The target is the glucose-subfamily IIA component of the phosphotransferase system (PTS) from Holdemania.

Target sequence: MSLRKEAAMFNLFKKPAYCDILAPIDGISLPLEEVPDPVFAQKMMGEGIAFRFEGEKILSPLTGTVLLVAATRHAVGLKGANGVEVLLHVGMDTVELQGRGLEVYVQPGAKVRAGEPLIRIDRGFMEKNHIDLTTMLVVTNGGGYQLEIAKPGVVKTGDPVIRVTR

Starting nanobody, numbered sequentially along the chain: EVQLVESGGGLVQPGGSLRLSCAASGFTFDSGLRIGWVRRAPGKGEELVAYLSLLIDKTDYADSVKGRFTISADISKNTAYLQMNSLRVEDTAVYYCAKILSGSRDRPEHWGQGTLVTVSS

Predicted starting complex, target first:
Amino acid sequence: MSLRKEAAMFNLFKKPAYCDILAPIDGISLPLEEVPDPVFAQKMMGEGIAFRFEGEKILSPLTGTVLLVAATRHAVGLKGANGVEVLLHVGMDTVELQGRGLEVYVQPGAKVRAGEPLIRIDRGFMEKNHIDLTTMLVVTNGGGYQLEIAKPGVVKTGDPVIRVTR
Amino acid sequence: EVQLVESGGGLVQPGGSLRLSCAASGFTFDSGLRIGWVRRAPGKGEELVAYLSLLIDKTDYADSVKGRFTISADISKNTAYLQMNSLRVEDTAVYYCAKILSGSRDRPEHWGQGTLVTVSS
């Protein structure tokens, strides 16, 4: 009890200097440079990490506010408490699906908590249509921050994958 | 079908300016659009000189044109633009407007027939 109270007291005296962006799905992470999308691979959308996975639900990687939902439901933009903005982009060329096989549970302006469902994927539809579901998570306003990208490997939802500091 | 039609090229002296236009048909500019300008100079490969993501309003430029060229789009007119200022002889090329897709790792997909820009005294 007292050891836990001491740890909580130390946390109260030190404001976190960083914000963690969390894995949005269970799977295997990979370097952004390895995705088959040259815009993401060359980091023209920002620094980040990608995921291969078998699940159907993409969860919020942070607690914050929804900035945008693509009209074609393939991407969601979020803003965290420290002002960091991220884009979660589901799959390869999924803008061309025009929303088919994708359901988004949030609207621009909504508040979300980390781990809250954002996007549902109809994997039957995606497999039938041979869609590569490799998903990118990028910081779109990273120029004002230092970013530490986790080593690629096995991830579970809630694992830190990007640490954002000033 | 998907078409991109470039216009606005021509002959201009070094230091001059041109504005290229790219009118799209067969699809509508929307928030998922990624669009770029690619140029091909005689005897040289293709160079992506300007990029715009309409989703997040993010632009990027090749170092060779940064500060001189500006990409923009007018969604209501289904048209993209390339403003080219302080033109140099090495900017002489055929300029193509392209819709950029993932399947084109080194080259944008779906591009027009191009418009010739000649920068010469």

All structures and binding changes here are computed predictions rather than measurements.

Problem: Which way does affinity for the target move with K58T/I100N/S102W?

Solution: Downward, by prediction, so the starting design remains the template. There, Lys58 rests on target Met45, Ile100 grazes target Val39, and Ser102 hydrogen-bonds to target Asp37 and Asp93. The variant has no reliable pose. Tryptophan may be too bulky for serine's place, but any of the substitutions could be responsible.

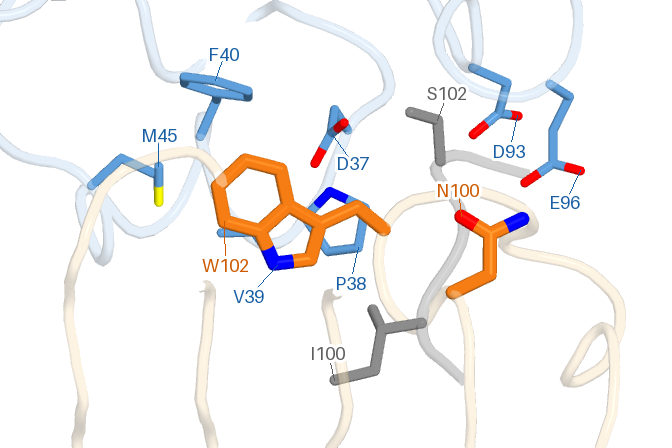
S102W and I100N on the template's pose near target Asp37, Val39 and Asp93, with old side chains gray, new ones orange and target residues blue. Each close-up shows one of several predicted models, with close polar atoms joined by dashes; the discussion ignores those that don't recur across predictions.

Problem: Does L55F/S104G reduce the binder's affinity?

Solution: Yes, predicted affinity falls. The template's Leu55, in CDR2, fits against target Leu68, Ala70 and Leu87, while Ser104 brushes target Pro38. The variant cannot be placed confidently. A rigid ring might crowd that aliphatic patch, or glycine might loosen CDR3.

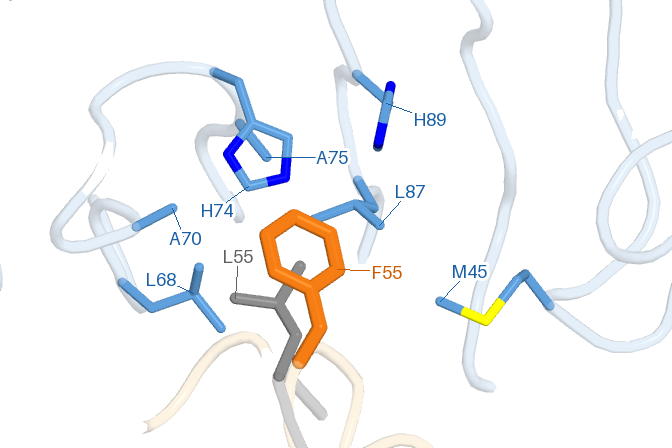
L55F on the template's pose, near target Leu68, Ala70 and Leu87.

Problem: Is I56V/K58Y/I100D affinity-enhancing, affinity-reducing or neutral?

Solution: Affinity-reducing, as modelled. Binder Ile56 and Lys58 both lean on target Met45, and Ile56 also reaches target Thr140. Valine shortens that reach, tyrosine adds bulk, and Asp100 brings charge near the target's nonpolar Val39. Without a dependable pose, these remain possible causes.

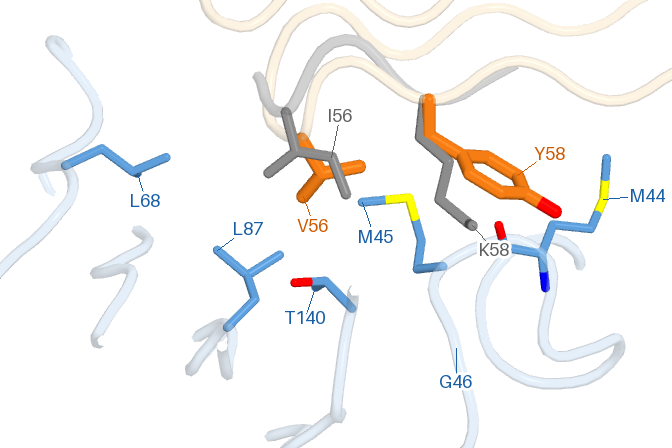
I56V and K58Y on the template's pose, near target Met44, Met45 and Thr140.

Problem: Were the binder to carry L101F/S102R, how would it fare?

Solution: Worse than the template, the model predicts. Leu101 only skims target Pro38, Asp93 and Glu96, whereas Ser102 hydrogen-bonds to two target aspartates. Arginine complements their charge but may not fit, though the pose is uncertain and phenylalanine could also contribute.

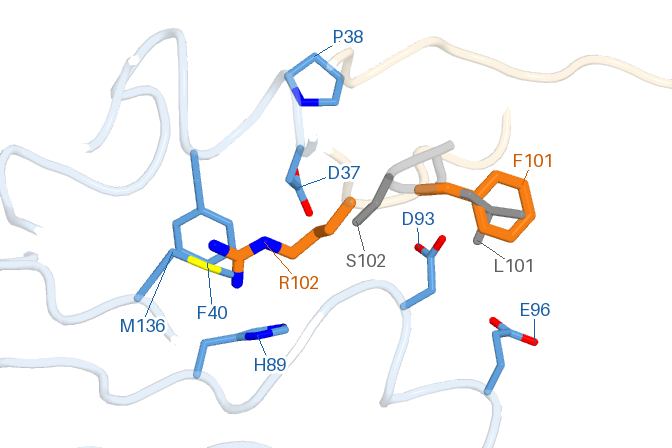
S102R and L101F on the template's pose, near target Asp37, Asp93 and Glu96.

Problem: Where does S53M/L101N/R105N take affinity?

Solution: Downward in the prediction. The template's small Ser53 sits against target Met45, and Leu101 and Arg105 make only glancing contact with target Pro38. No trustworthy pose emerges to show which replacement matters.

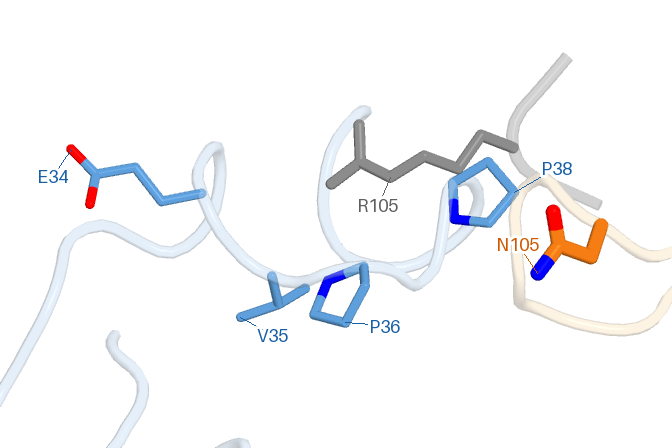
R105N on the template's pose, near target Pro36 and Pro38.

Problem: Does R34E weaken binding?

Solution: Yes, computed affinity decreases. Arg34, in CDR1, forms a salt bridge with target Asp37 and lies against target Val39. The variant's placement is unresolved, but in the template's arrangement glutamate would probably turn attraction into repulsion.

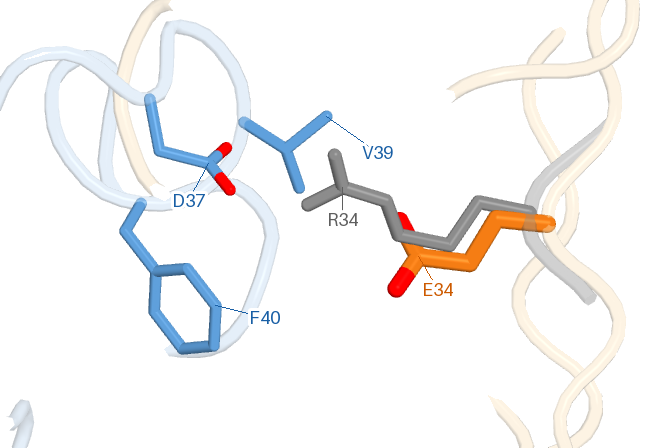
R34E on the template's pose, near target Asp37, Val39 and Phe40.

Problem: How would you classify the effect of G32S/R34E/D106G on affinity?

Solution: Strongly enhancing, by prediction, and this variant becomes the template. The binder shifts, giving up Arg34's salt bridge and Gly32's faint touch on target Val95. Neither Ser32 nor Glu34 holds a steady contact, while Gly106, unlike the earlier aspartate, brushes target Asp37 and Pro38.

Elsewhere, Leu101 gains packing on target Val95, and Ser102 on target Val39 and Phe40. Ser53 eases off target Met45, and Leu55 leaves target Ala70 and Leu87. Since R34E alone was unfavorable, one or both companions probably allow an arrangement that no longer needs that salt bridge.

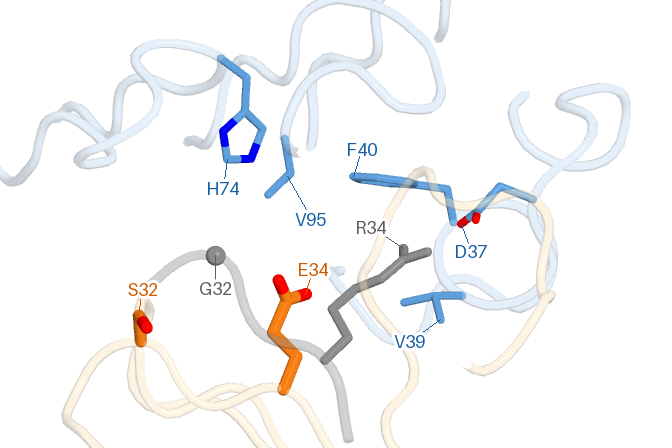
R34E and G32S, with target Asp37, Val39 and Val95.

Problem: How would a binder with L101R compare with this template?

Solution: It is expected to bind better, and Arg101 is carried forward. Both leucine and arginine lie against target Val95, so the contacts do not explain the gain. Arginine's hydrocarbon stem may preserve the packing while its charge suits an acidic neighborhood.

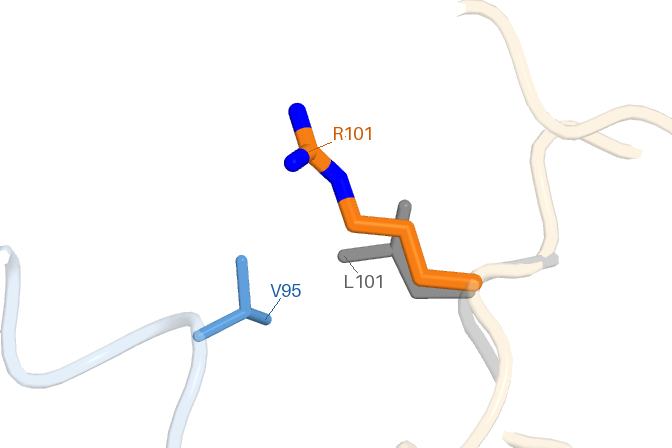
L101R beside target Val95.

Problem: In which direction does R105M move affinity?

Solution: Downward, as computed. Arg105 packs against target Met92 and Asp93 and forms a salt bridge with the latter. Methionine touches target Pro36 and Met92 and keeps the backbone hydrogen bond to target Asp37, so the missing charge pair is the likely cost.

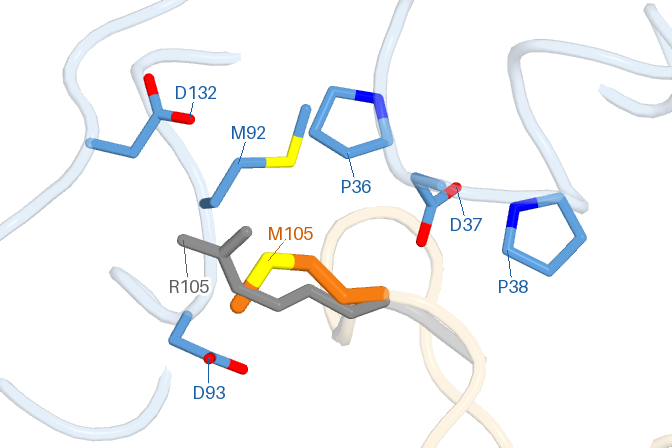
R105M among target Pro36, Asp37, Met92 and Asp93.

Problem: Does S104A lower affinity?

Solution: Yes, modelled affinity drops. Serine and alanine make the same backbone hydrogen bond to target Asp37, leaving no direct explanation in the contacts. The hydroxyl may help CDR3 hold its shape.

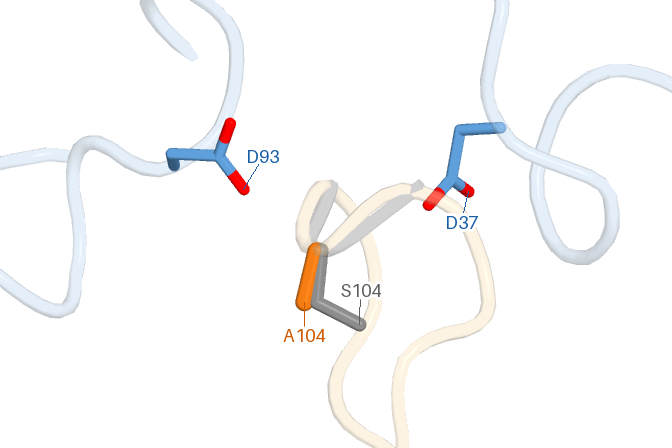
S104A near target Asp37 and Asp93.

Problem: Does S53T/S102K/S104D count as enhancing, reducing or neutral?

Solution: Sharply reducing, in the prediction. Ser53 hardly meets the target, but Ser102 nestles against target Val39, Phe40 and Met45, its backbone bonded to target His89. Lysine may overfill that space, and Asp104 may repel target Asp37, the partner of Ser104's backbone. No reliable pose confirms either idea.

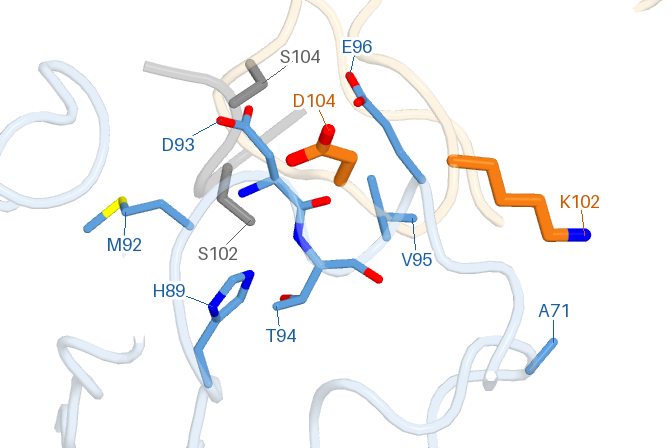
S102K and S104D on the template's pose, near target His89, Met92 and Asp93.

Problem: Were the binder to carry G103Y, how would it do?

Solution: Far worse, by prediction. Gly103's backbone hydrogen-bonds to target Asp37 and to the backbone of target Asp93. Tyrosine instead lies against target Asp37 and Pro38, and the binder moves, pulling Ser102 off its three hydrophobic partners. New packing of Leu55 on target Ala70 and Ile100 on target Val39 apparently cannot compensate.

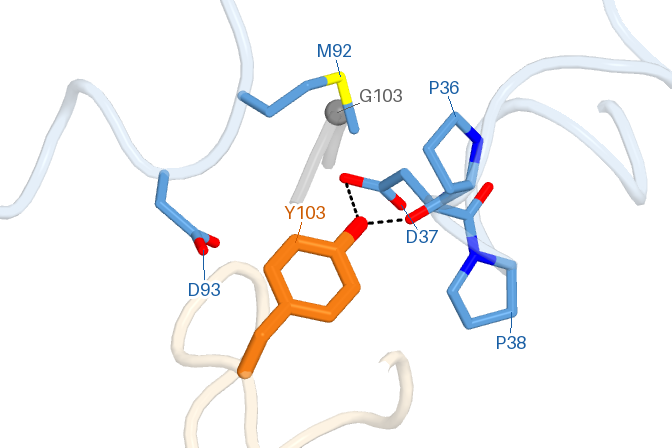
G103Y near target Asp37, Pro38 and Asp93, with the template laid onto the variant's pose.

Problem: Which way does affinity go with G103N?

Solution: Steeply downward, as modelled. Asparagine is smaller than tyrosine, yet it yields no convincing pose. Together, the two variants suggest that bonding to target Asp37 and Asp93 here depends on glycine's tiny size or backbone freedom.

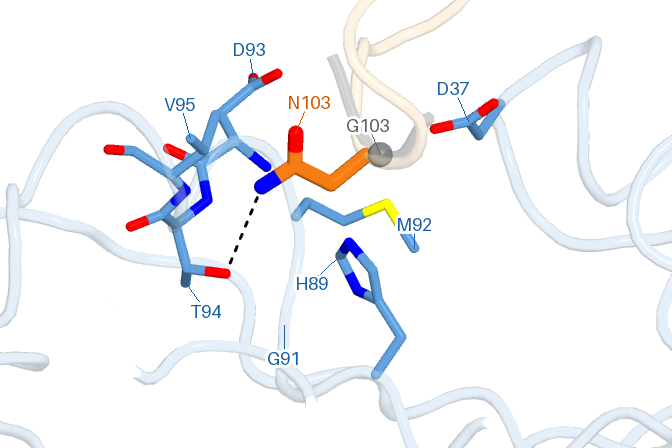
G103N near target Asp37, His89 and Asp93.

Problem: Does Y51L/R101Y/R105Y reduce affinity?

Solution: Yes, the predicted loss is large. Tyr51 spans target Val39, Met44 and Met45, whereas leucine reaches only Met44. Tyr101 keeps the contact with target Val95, and Tyr105 still lies against target Met92 and Asp93 but cannot form the salt bridge. Lost packing and lost charge may both contribute.

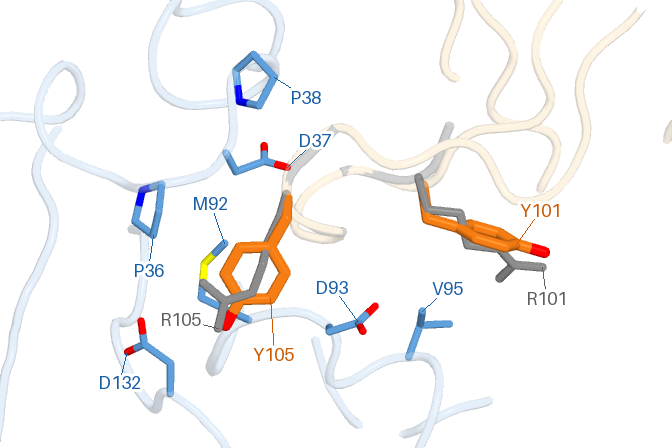
R105Y and R101Y, with target Met92, Asp93 and Val95.

Problem: Is K58N/R105V enhancing, reducing or neutral?

Solution: Strongly reducing, the model predicts. The template's Lys58 stretches over target Met44 and Met45, and Arg105 pairs with target Asp93. Both replacements are shorter and uncharged, so they plausibly fall short of these partners, although the variant's pose is unsettled.

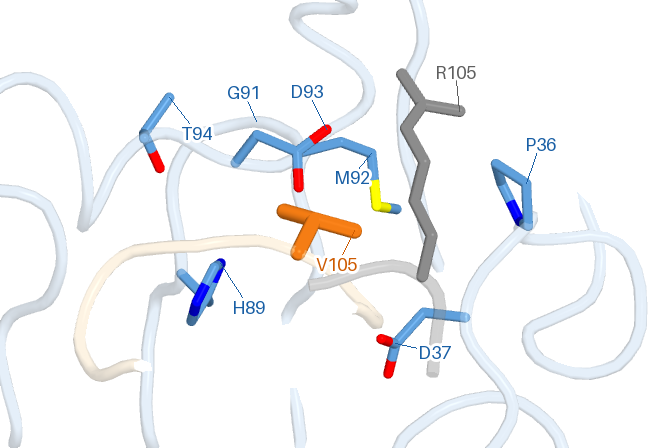
R105V on the template's pose, near target Asp37, Met92 and Asp93.

Problem: How would S32E/L54R fare relative to the template?

Solution: Better in predicted binding, and both substitutions join the template. Where Ser32 had no lasting contact, Glu32 rests on target Ala70 and Ala71 and hydrogen-bonds to the latter's backbone, a natural role for a carboxylate. Leu55 also regains target Ala70. Binder position 54 has no steady partner before or after, but its contribution cannot be separated out.

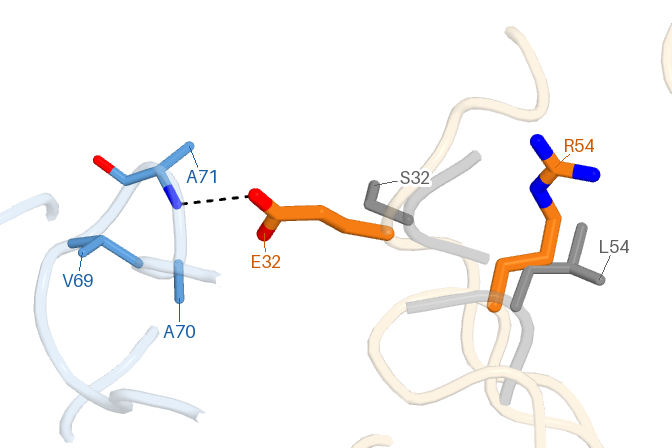
S32E and L54R, with target Val69, Ala70 and Ala71.

Problem: Where does affinity head with E32R/R105K?

Solution: Far downward, as computed. Arg32 cannot accept a hydrogen bond from target Ala71's backbone as glutamate can. Lys105 keeps the positive charge but lacks arginine's broad, flat tip for engaging target Asp93. Either could matter, and the model finds no firm pose.

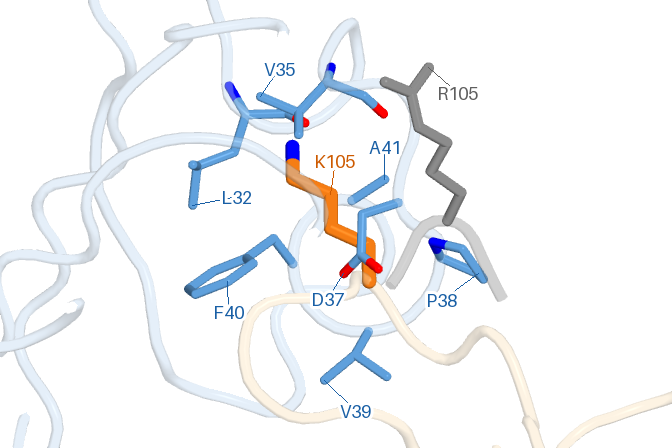
R105K on the template's pose, near target Val35, Asp37 and Pro38.

Problem: Does S102A/G103S/R105S weaken binding?

Solution: Yes, predicted affinity decreases. All three positions lose their hydrogen bonds: Ala102 and Ser103 merely graze target Asp93, and Ser105 skims target Pro36. Ser104 also lets go of target Asp37. Framework Leu48 picks up target Pro38 and Val39, seemingly too little to replace CDR3's grip.

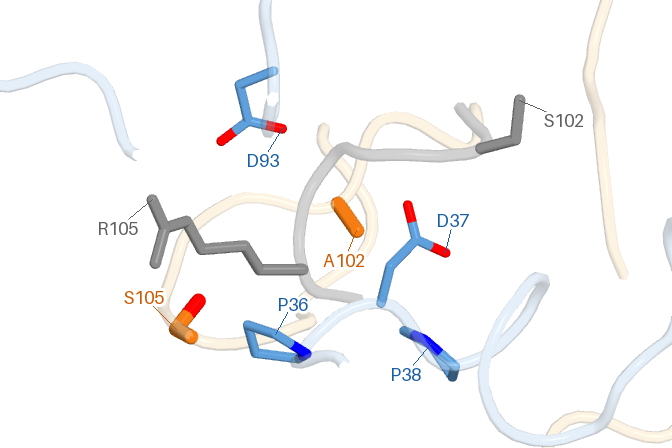
S102A and R105S near target Pro36, Asp37 and Asp93, with the template laid onto the variant's pose.

The best design of the series carries G32E/R34E/L54R/L101R/D106G. It has a confidently modelled interface and is predicted to bind far better than the start.

Final sequence: EVQLVESGGGLVQPGGSLRLSCAASGFTFDSELEIGWVRRAPGKGEELVAYLSRLIDKTDYADSVKGRFTISADISKNTAYLQMNSLRVEDTAVYYCAKIRSGSRGRPEHWGQGTLVTVSS

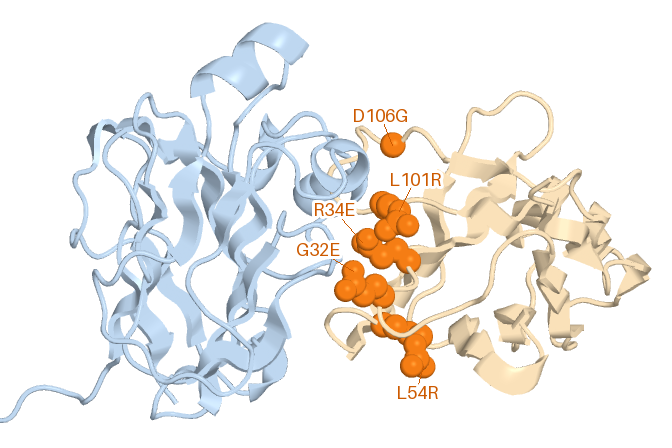
The whole final complex, with the target pale blue, the binder pale orange and side chains that differ from the start as orange spheres.

The predictions favor a CDR3 that fits closely against target Asp37 and Asp93. That means a small Ser102 against target Val39, Phe40 and Met45, glycine at 103 and serine at 104, with the loop's backbone supplying hydrogen bonds. Binder Arg105 and Arg107 form salt bridges with target Asp93, and Arg101 covers target Val95.

Around that loop, the favored binder covers the target's nonpolar surface. Its Leu48, Tyr51, Ile56, Lys58 and Asp60 gather on target Met44 and Met45, Leu55 meets target Leu68 and Ala70, and Glu32 offers an acceptor to target Ala71's backbone.

The predictions argue against adding a side chain at binder position 103 or replacing Arg105. Less directly, since those substitutions came in groups, they also disfavor bulk at 102 and shorter side chains at 51 and 58. Glu34 depends on context: it is unfavorable alone in the starting design, but tolerated alongside the changes at 32 and 106.